Biochemist: A proline set within a helix, with leucines and basic side chains nearby, marks this site on a STAS domain-containing protein from Sorangium. The binder is an 80-residue minibinder.

The target, possibly one domain of the full protein, is: MSCLSVDPVVTDSFGIEPALRDDTLSVKLTGTGDMAASPPLSRYVKALEGEVMRLSVSTVEFDVRDLRFMSSSCLKAFVGFICGLMGHGLKCRIRFVTDAKRTWQRRSLKPLDRICPELVSIADA

The starting binder is: MTLKERLVRLLRKMIRTIESGRKASEEDQDEAALLIRVIRASLAENPANRERAAELEAERLKAAYSNNPASIRRVVRQVS

Predicted complex (target, then binder):
């Protein structure tokens, strides 16, 4: 099995942790997704786009249950990732996992399925 | 198609819907709100565009509370 070529990111207030499980590339986000998190997140999802193509995964899963805040800049990074996969013609599913007790997460992410309703989903866990 | 072009097309569709005596769908409203937030965030990355970003946010808030074609047209101008 190929190892992931993307590394975890840890800053004072924000974390990104990848894991490969079967055909699913899981990316767990933690902490505060503010403007300071936007550049590293944007760079990370761009690298992730390349990893999706390299590994031919069927699903990318963004686990945002442990995020305490999600700025418009973080949403921009997600839109950029979705559009990037669409631009390459990839059929990879994109799933967001939200905490049912933190309804603001689902509310903030809900419109993302409009960008690509065939591939994007948001599910409470 | 760019996100700006997608937004302008969507906003014009919403204007046509409202002017025909119907309410813009929640689906269209949600997508427009997302695209405006994303474009504003992109503008704000460059300090030279800070006023444009603030104007876009102000017009978004007006449009969100009015369901008024004139407010939506002002957003189109700010994005264009």
């Amino acid at each position: 099995m190929s190892c992931l070529s993307v590394d975890p990111v840890v800053t004072d207030s924000f974390g990104i942790e990848p894991a490969l499980r079967d055909d699913t590339l899981s990316v767990k986000l933690t902490g505060t997704g503010d403007m300071a998190a936007s550049p590293p997140l944007s760079r990370y999802v761009k690298a992730l786009e390349g990893e999706v193509m390299r590994l031919s995964v069927s699903t990318v899963e963004f686990d945002v249950r442990d995020l305490r805040f999600m700025s418009s800049s973080c949403l921009k990074a997600f839109v950029g990732f979705i559009c990037g996969l669409m631009g390459h013609g990839l059929k990879c599913r994109i799933r967001f996992v939200t905490d049912a007790k933190r309804t603001w997460q689902r509310r903030s992410l809900k419109p993302l399925d409009r960008i690509c309703p065939e591939l994007v989903s948001i599910a409470d866990a | 198609m760019t996100l700006k072009e997608r937004l302008v097309r969507l906003l014009r569709k919403m204007i046509r819907t409202i002017e025909s005596g119907r309410k813009a769908s929640e689906e269209d409203q949600d997508e427009a709100a997302l695209l405006i937030r994303v474009i504003r965030a992109s503008l704000a990355e460059n300090p030279a565009n800070r006023e444009r970003a603030a104007e876009l946010e102000a017009e978004r808030l007006k449009a969100a509370y009015s369901n008024n074609p004139a407010s939506i047209r002002r957003v189109v101008r700010q994005v264009s």

How do they meet?

Structural biologist: All structures and outcomes here are computed predictions, not experimental measurements. The binder mainly uses helix 2. Its L34 lies against that proline, target P111, and the surrounding L75, V79, L112 and I115. Binder E27 and E31 meet target R114, while binder E45 forms a salt bridge with target K76.

Biochemist: What does S42E/L43E do?

Structural biologist: Both positions are in helix 2, where S42 rests against target K76 and L43 has no lasting target contact. Predicted binding is stronger, and this mutant becomes the running best. E42 still touches K76, and E43 stays out of contact. An acid probably suits the neighbouring lysine, but neither substitution is tested alone.

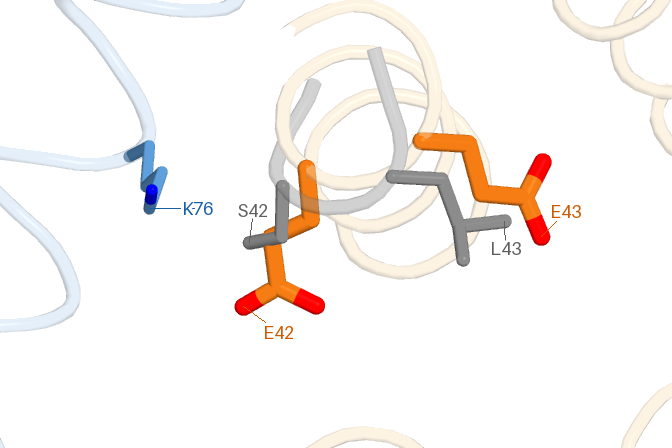
S42E/L43E beside target K76, with old side chains in gray, new ones in orange and target residues in blue. Throughout, dashed lines are the polar contacts of just the one model drawn; some don't hold up in repeat predictions, and the text doesn't count them.

Biochemist: And adding K23P/E27D?

Structural biologist: Binder K23 is in a loop, off the interface, and E27 in helix 2 only grazes target R114. The modelled interface improves, so both are kept. D27 lies against R114 and forms a salt bridge with it, and binder V38 regains contact with target V79. The shorter acid may fit better, or P23, without touching the target, may stiffen the loop.

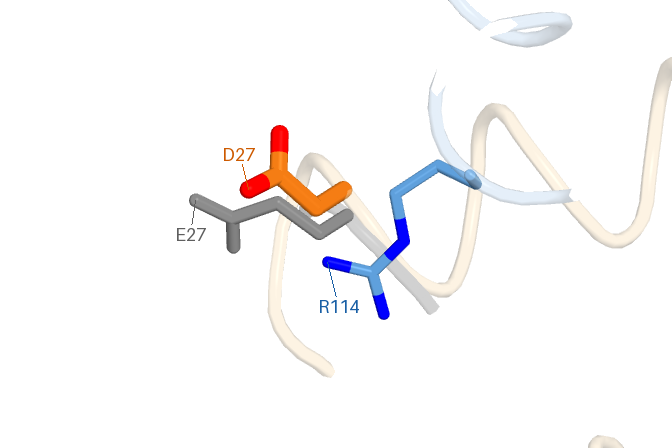
E27D with target R114.

Biochemist: What about A64V?

Structural biologist: A64, in helix 3, has no regular partner on the target. The mutant is predicted to bind more weakly, and alanine stays. V64 finds no partner either, while binder V38 loses target V79. Perhaps the branched side chain disturbs the packing of the binder's helices.

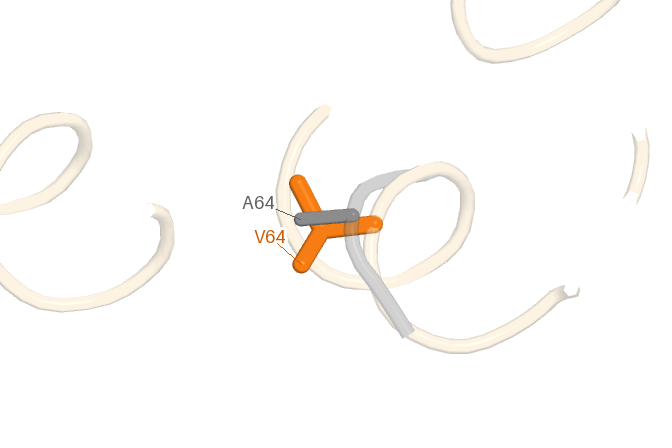
A64V, with no target residue near enough to draw.

Biochemist: How does R40M fare?

Structural biologist: R40 belongs to helix 2 but does not engage the target. The substitution is expected to enhance affinity and is carried forward. M40 does not engage it either, and the salt bridge from binder D27 to target R114 disappears, so the contacts don't explain the gain.

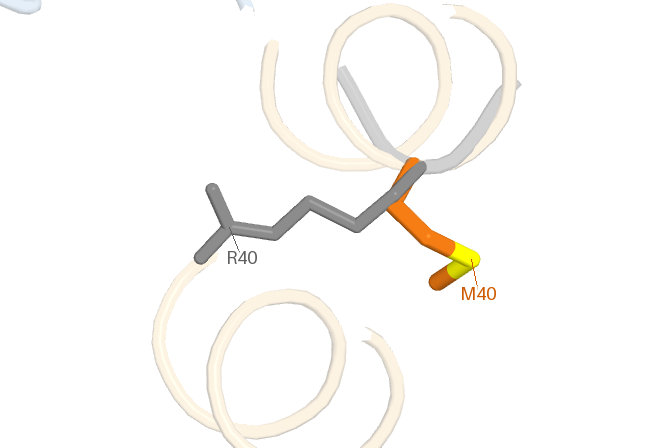
R40M, with no target residue in drawing range.

Biochemist: What happens with E31A/L34A?

Structural biologist: In helix 2 of the running best, E31 forms a salt bridge with target R114, and L34 nestles against target L75, P111 and L112. The modelled interface deteriorates sharply, and the pair is dropped. The binder can no longer be placed reliably. Losing both a charge pair and hydrophobic bulk probably removes its anchorage, though their shares cannot be separated.

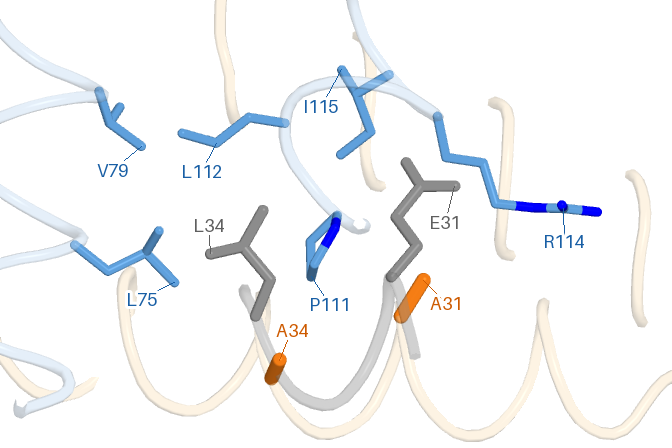
E31A/L34A with target L75, V79, P111, L112, R114 and I115.

Biochemist: And L3I?

Structural biologist: L3, in helix 1, just brushes target V79. Predicted binding is much weaker, so leucine remains. I3 actually makes fuller contact with V79, which leaves the loss unexplained by the contacts. Branching close to the backbone may suit this helix poorly.

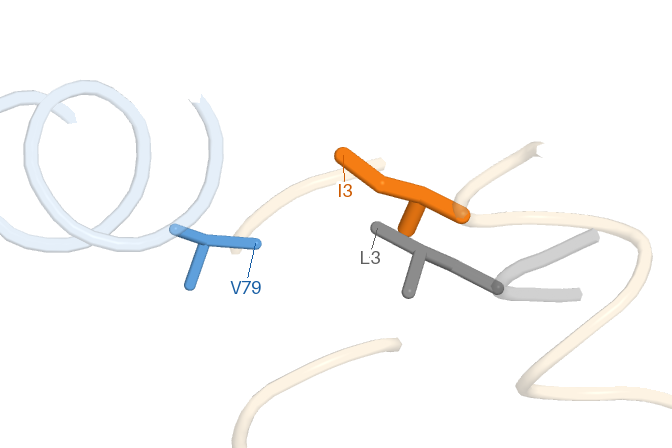
L3I with target V79.

Biochemist: What does N68D bring?

Structural biologist: N68 is a loop residue with no persistent target contact. This mutant is superior by the score and becomes the running best. D68 also stays off the target. Extra negative charge might complement the basic site from a distance, but no direct contact accounts for the result.

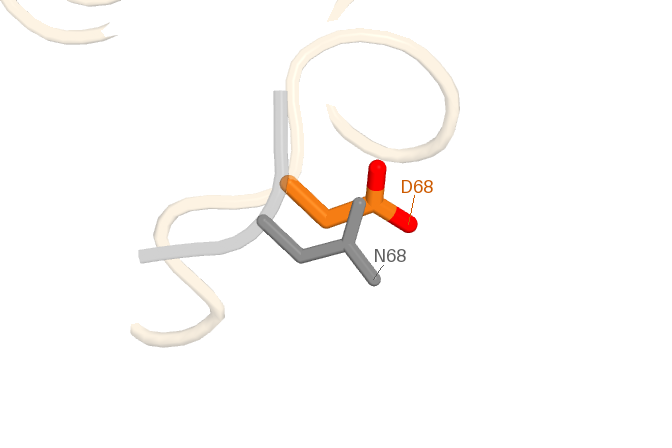
N68D, with no target residue close enough to show.

Biochemist: Suppose that is reversed alongside another substitution, in E55R/D68N?

Structural biologist: Neither E55 in helix 3 nor D68 holds a target contact. The mutant is predicted to bind far more weakly and is set aside. The new residues make no steady contacts either, but others shift. Binder D27 recovers its bridge to target R114, while binder D30 loses one to target R107. Binder R37 loses its hydrogen bond to the target's M70 backbone and its contact with L75. The added positive charge may be unfavorable near so basic a site.

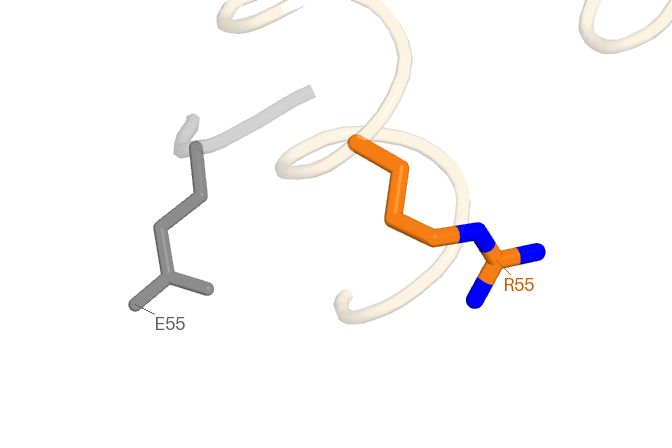
E55R, with the old binder laid onto the new pose and no target residue near enough to draw.

Biochemist: How about D27L/E57G?

Structural biologist: Binder D27 now has a salt bridge to target K110 and a backbone hydrogen bond to target R114. E57, in helix 3, hydrogen-bonds to target S72. The pair is expected to reduce affinity greatly and is not kept. L27 retains only the backbone bond, and G57 loses S72. Binder R37 lets go of target M70 and L75, as binder R50 does of target M35. Glycine may remove support for the contacts around S72, although either substitution could contribute.

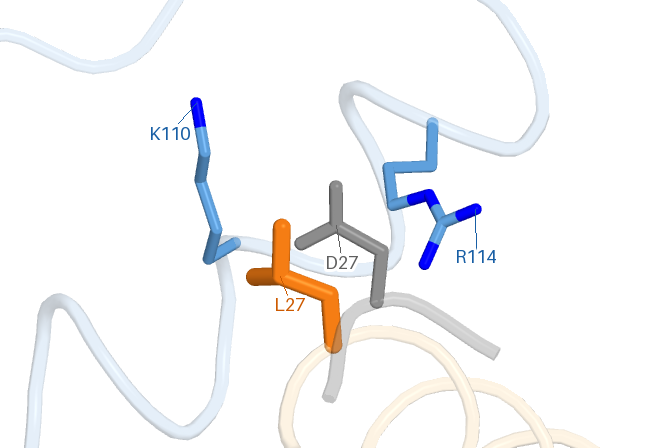
D27L with target K110 and R114.

Biochemist: What is the prediction for E26R/R37Y?

Structural biologist: Both are in helix 2. E26 skims target R107, while R37 hydrogen-bonds to the target's M70 backbone and S72, and lies along S72 and L75. This mutant is far inferior by the score, so the running best stands. No dependable bound arrangement emerges. Tyrosine probably cannot reproduce arginine's flexible reach and hydrogen bonding, and binder R26 may repel target R107.

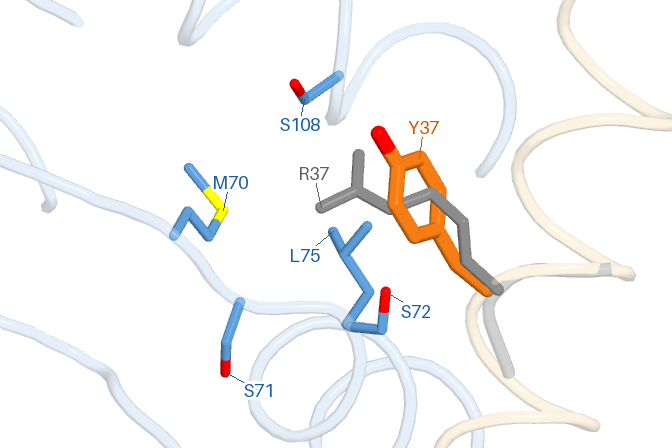
R37Y laid onto the earlier design's pose, with target M70, S71, S72, L75 and S108.

Biochemist: And D28E/R37Q?

Structural biologist: D28, also in helix 2, forms a salt bridge with target R114, and R37 spans target M70, S72 and L75. Predicted binding is much weaker, and both substitutions are discarded. E28 makes only glancing contact with R114. Q37 keeps a hydrogen bond to S72 but loses M70 and L75. Length may matter at both positions, with the acid now too long and the amide too short.

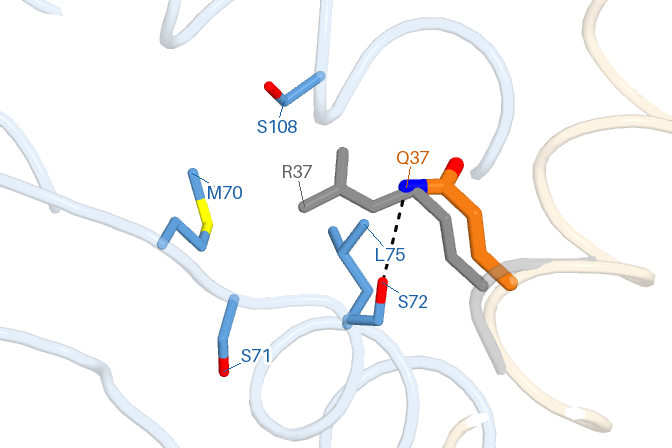
R37Q with target M70, S71, S72, L75 and S108.

Biochemist: What comes of D27P/R50V?

Structural biologist: D27 engages target K110 and R114, and R50 in helix 3 leans on target M35. Predicted binding is essentially unchanged, and the running best is retained. P27 hardly reaches R114, and V50 leaves the interface. The lost contacts seem dispensable, unless the two effects cancel. That turns suspicion toward E57G in the earlier pair.

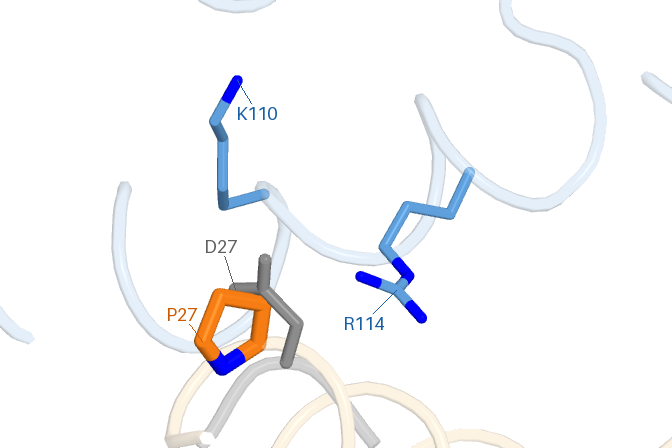
D27P with target K110 and R114.

Biochemist: Where does L34D/A44L lead?

Structural biologist: L34 sits among target L75, P111 and L112, whereas A44, further along helix 2, has no stable contact. The modelled interface deteriorates severely, and neither substitution is adopted. The binder's placement becomes too uncertain to assign contacts. The likely cause is the cost of burying a charge against a nonpolar patch, though A44L may add to it.

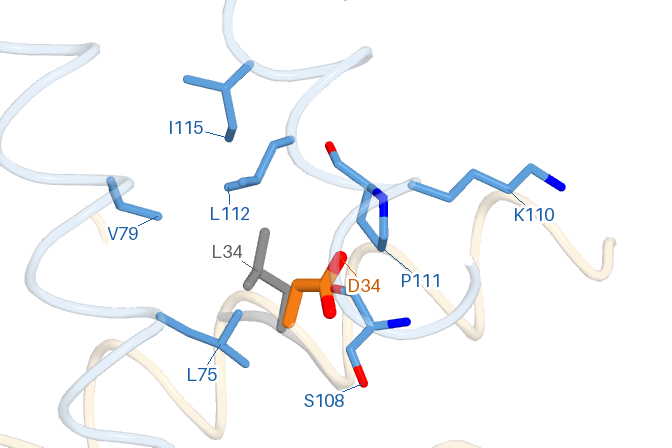
L34D laid onto the earlier design's pose, with target residues including L75, V79, P111, L112 and I115.

Biochemist: What about E26W/R37Q?

Structural biologist: E26 lightly touches target R107, and R37 has its contacts with target M70, S72 and L75. The mutant is predicted to bind much more weakly and is left behind. W26 finds no steady partner, and Q37 holds only S72. Both mutants containing R37Q lose M70 and L75, suggesting that S72 alone is insufficient, although R37Q is never isolated.

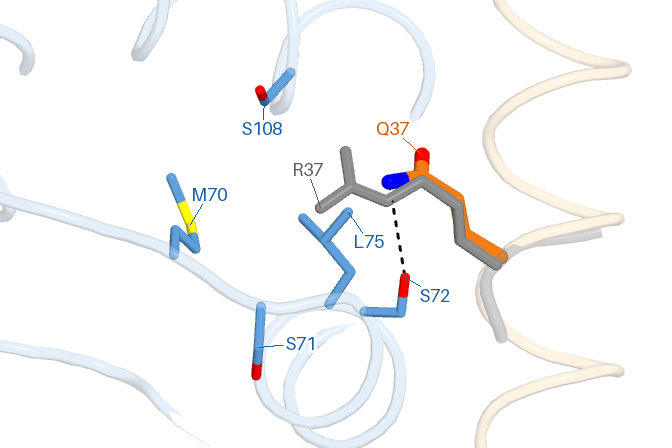
R37Q near target M70, S71, S72, L75 and S108.

Biochemist: And E57N by itself?

Structural biologist: E57 supplies helix 3's hydrogen bond to target S72. The substitution is expected to reduce affinity greatly, so glutamate stays. N57 loses that bond, and binder R37 again loses target M70 and L75, as in the mutant containing E57G. The long acidic side chain plausibly both reaches S72 and helps position R37.

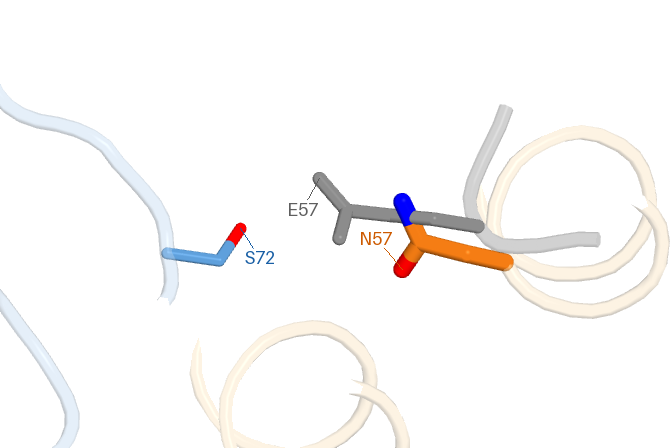
E57N with target S72.

Biochemist: How does M14L/L34F compare?

Structural biologist: M14, in helix 1, is off the interface, and L34 contacts target L75, P111 and L112. Predicted binding is stronger, and both are kept. L14 stays off the target, while F34 retains leucine's partners and adds target V79 and I115. Binder E31 shifts its packing from target R114 to P111 and I115, and binder L35 also meets I115. Binder R6 loses its hydrogen bond to the R114 backbone, and binder R50 leaves target M35. The aromatic ring probably covers the hydrophobic patch more fully, though M14L may contribute from within the binder.

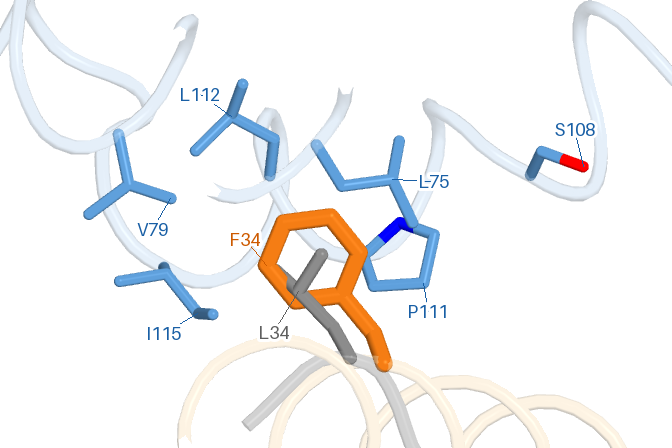
L34F with target L75, V79, S108, P111, L112 and I115.

Biochemist: Which design is best overall?

Structural biologist: The one carrying M14L/K23P/E27D/L34F/R40M/S42E/L43E/N68D. It is predicted to bind much more tightly than the start, and its interface is modelled with confidence.

Its sequence is: MTLKERLVRLLRKLIRTIESGRPASEDDQDEAAFLIRVIMAEEAENPANRERAAELEAERLKAAYSNDPASIRRVVRQVS

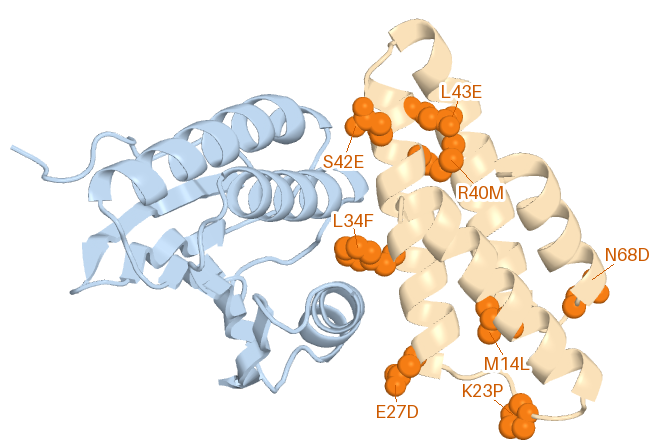
The whole final complex, with the target in pale blue, the binder in pale orange and side chains that differ from the start as orange spheres.

Biochemist: So what does this target want from a binder?

Structural biologist: The predictions favor a helix with a hydrophobic centre and acidic flanks. Binder position 34 needs a large nonpolar side chain, phenylalanine in the best design, against target L75, V79, P111, L112 and I115, with binder L35 and V38 alongside. They also favor arginine at binder position 37, reaching the target's M70 backbone, S72 and L75, together with glutamate at 57, bonding to S72.

Around that centre, binder E26 and D30 pair with target R107, binder D28 and E31 with target R114, and binder E42 and E45 meet target K76. Binder D27 pairs with target K110 but appears more replaceable.

The predictions argue against small or charged residues at binder position 34, against replacing R37 or shortening E57, and, more tentatively, against adding positive charge. They also disfavor isoleucine at 3 and valine at 64, so even modest substitutions outside the main binding helix deserve care.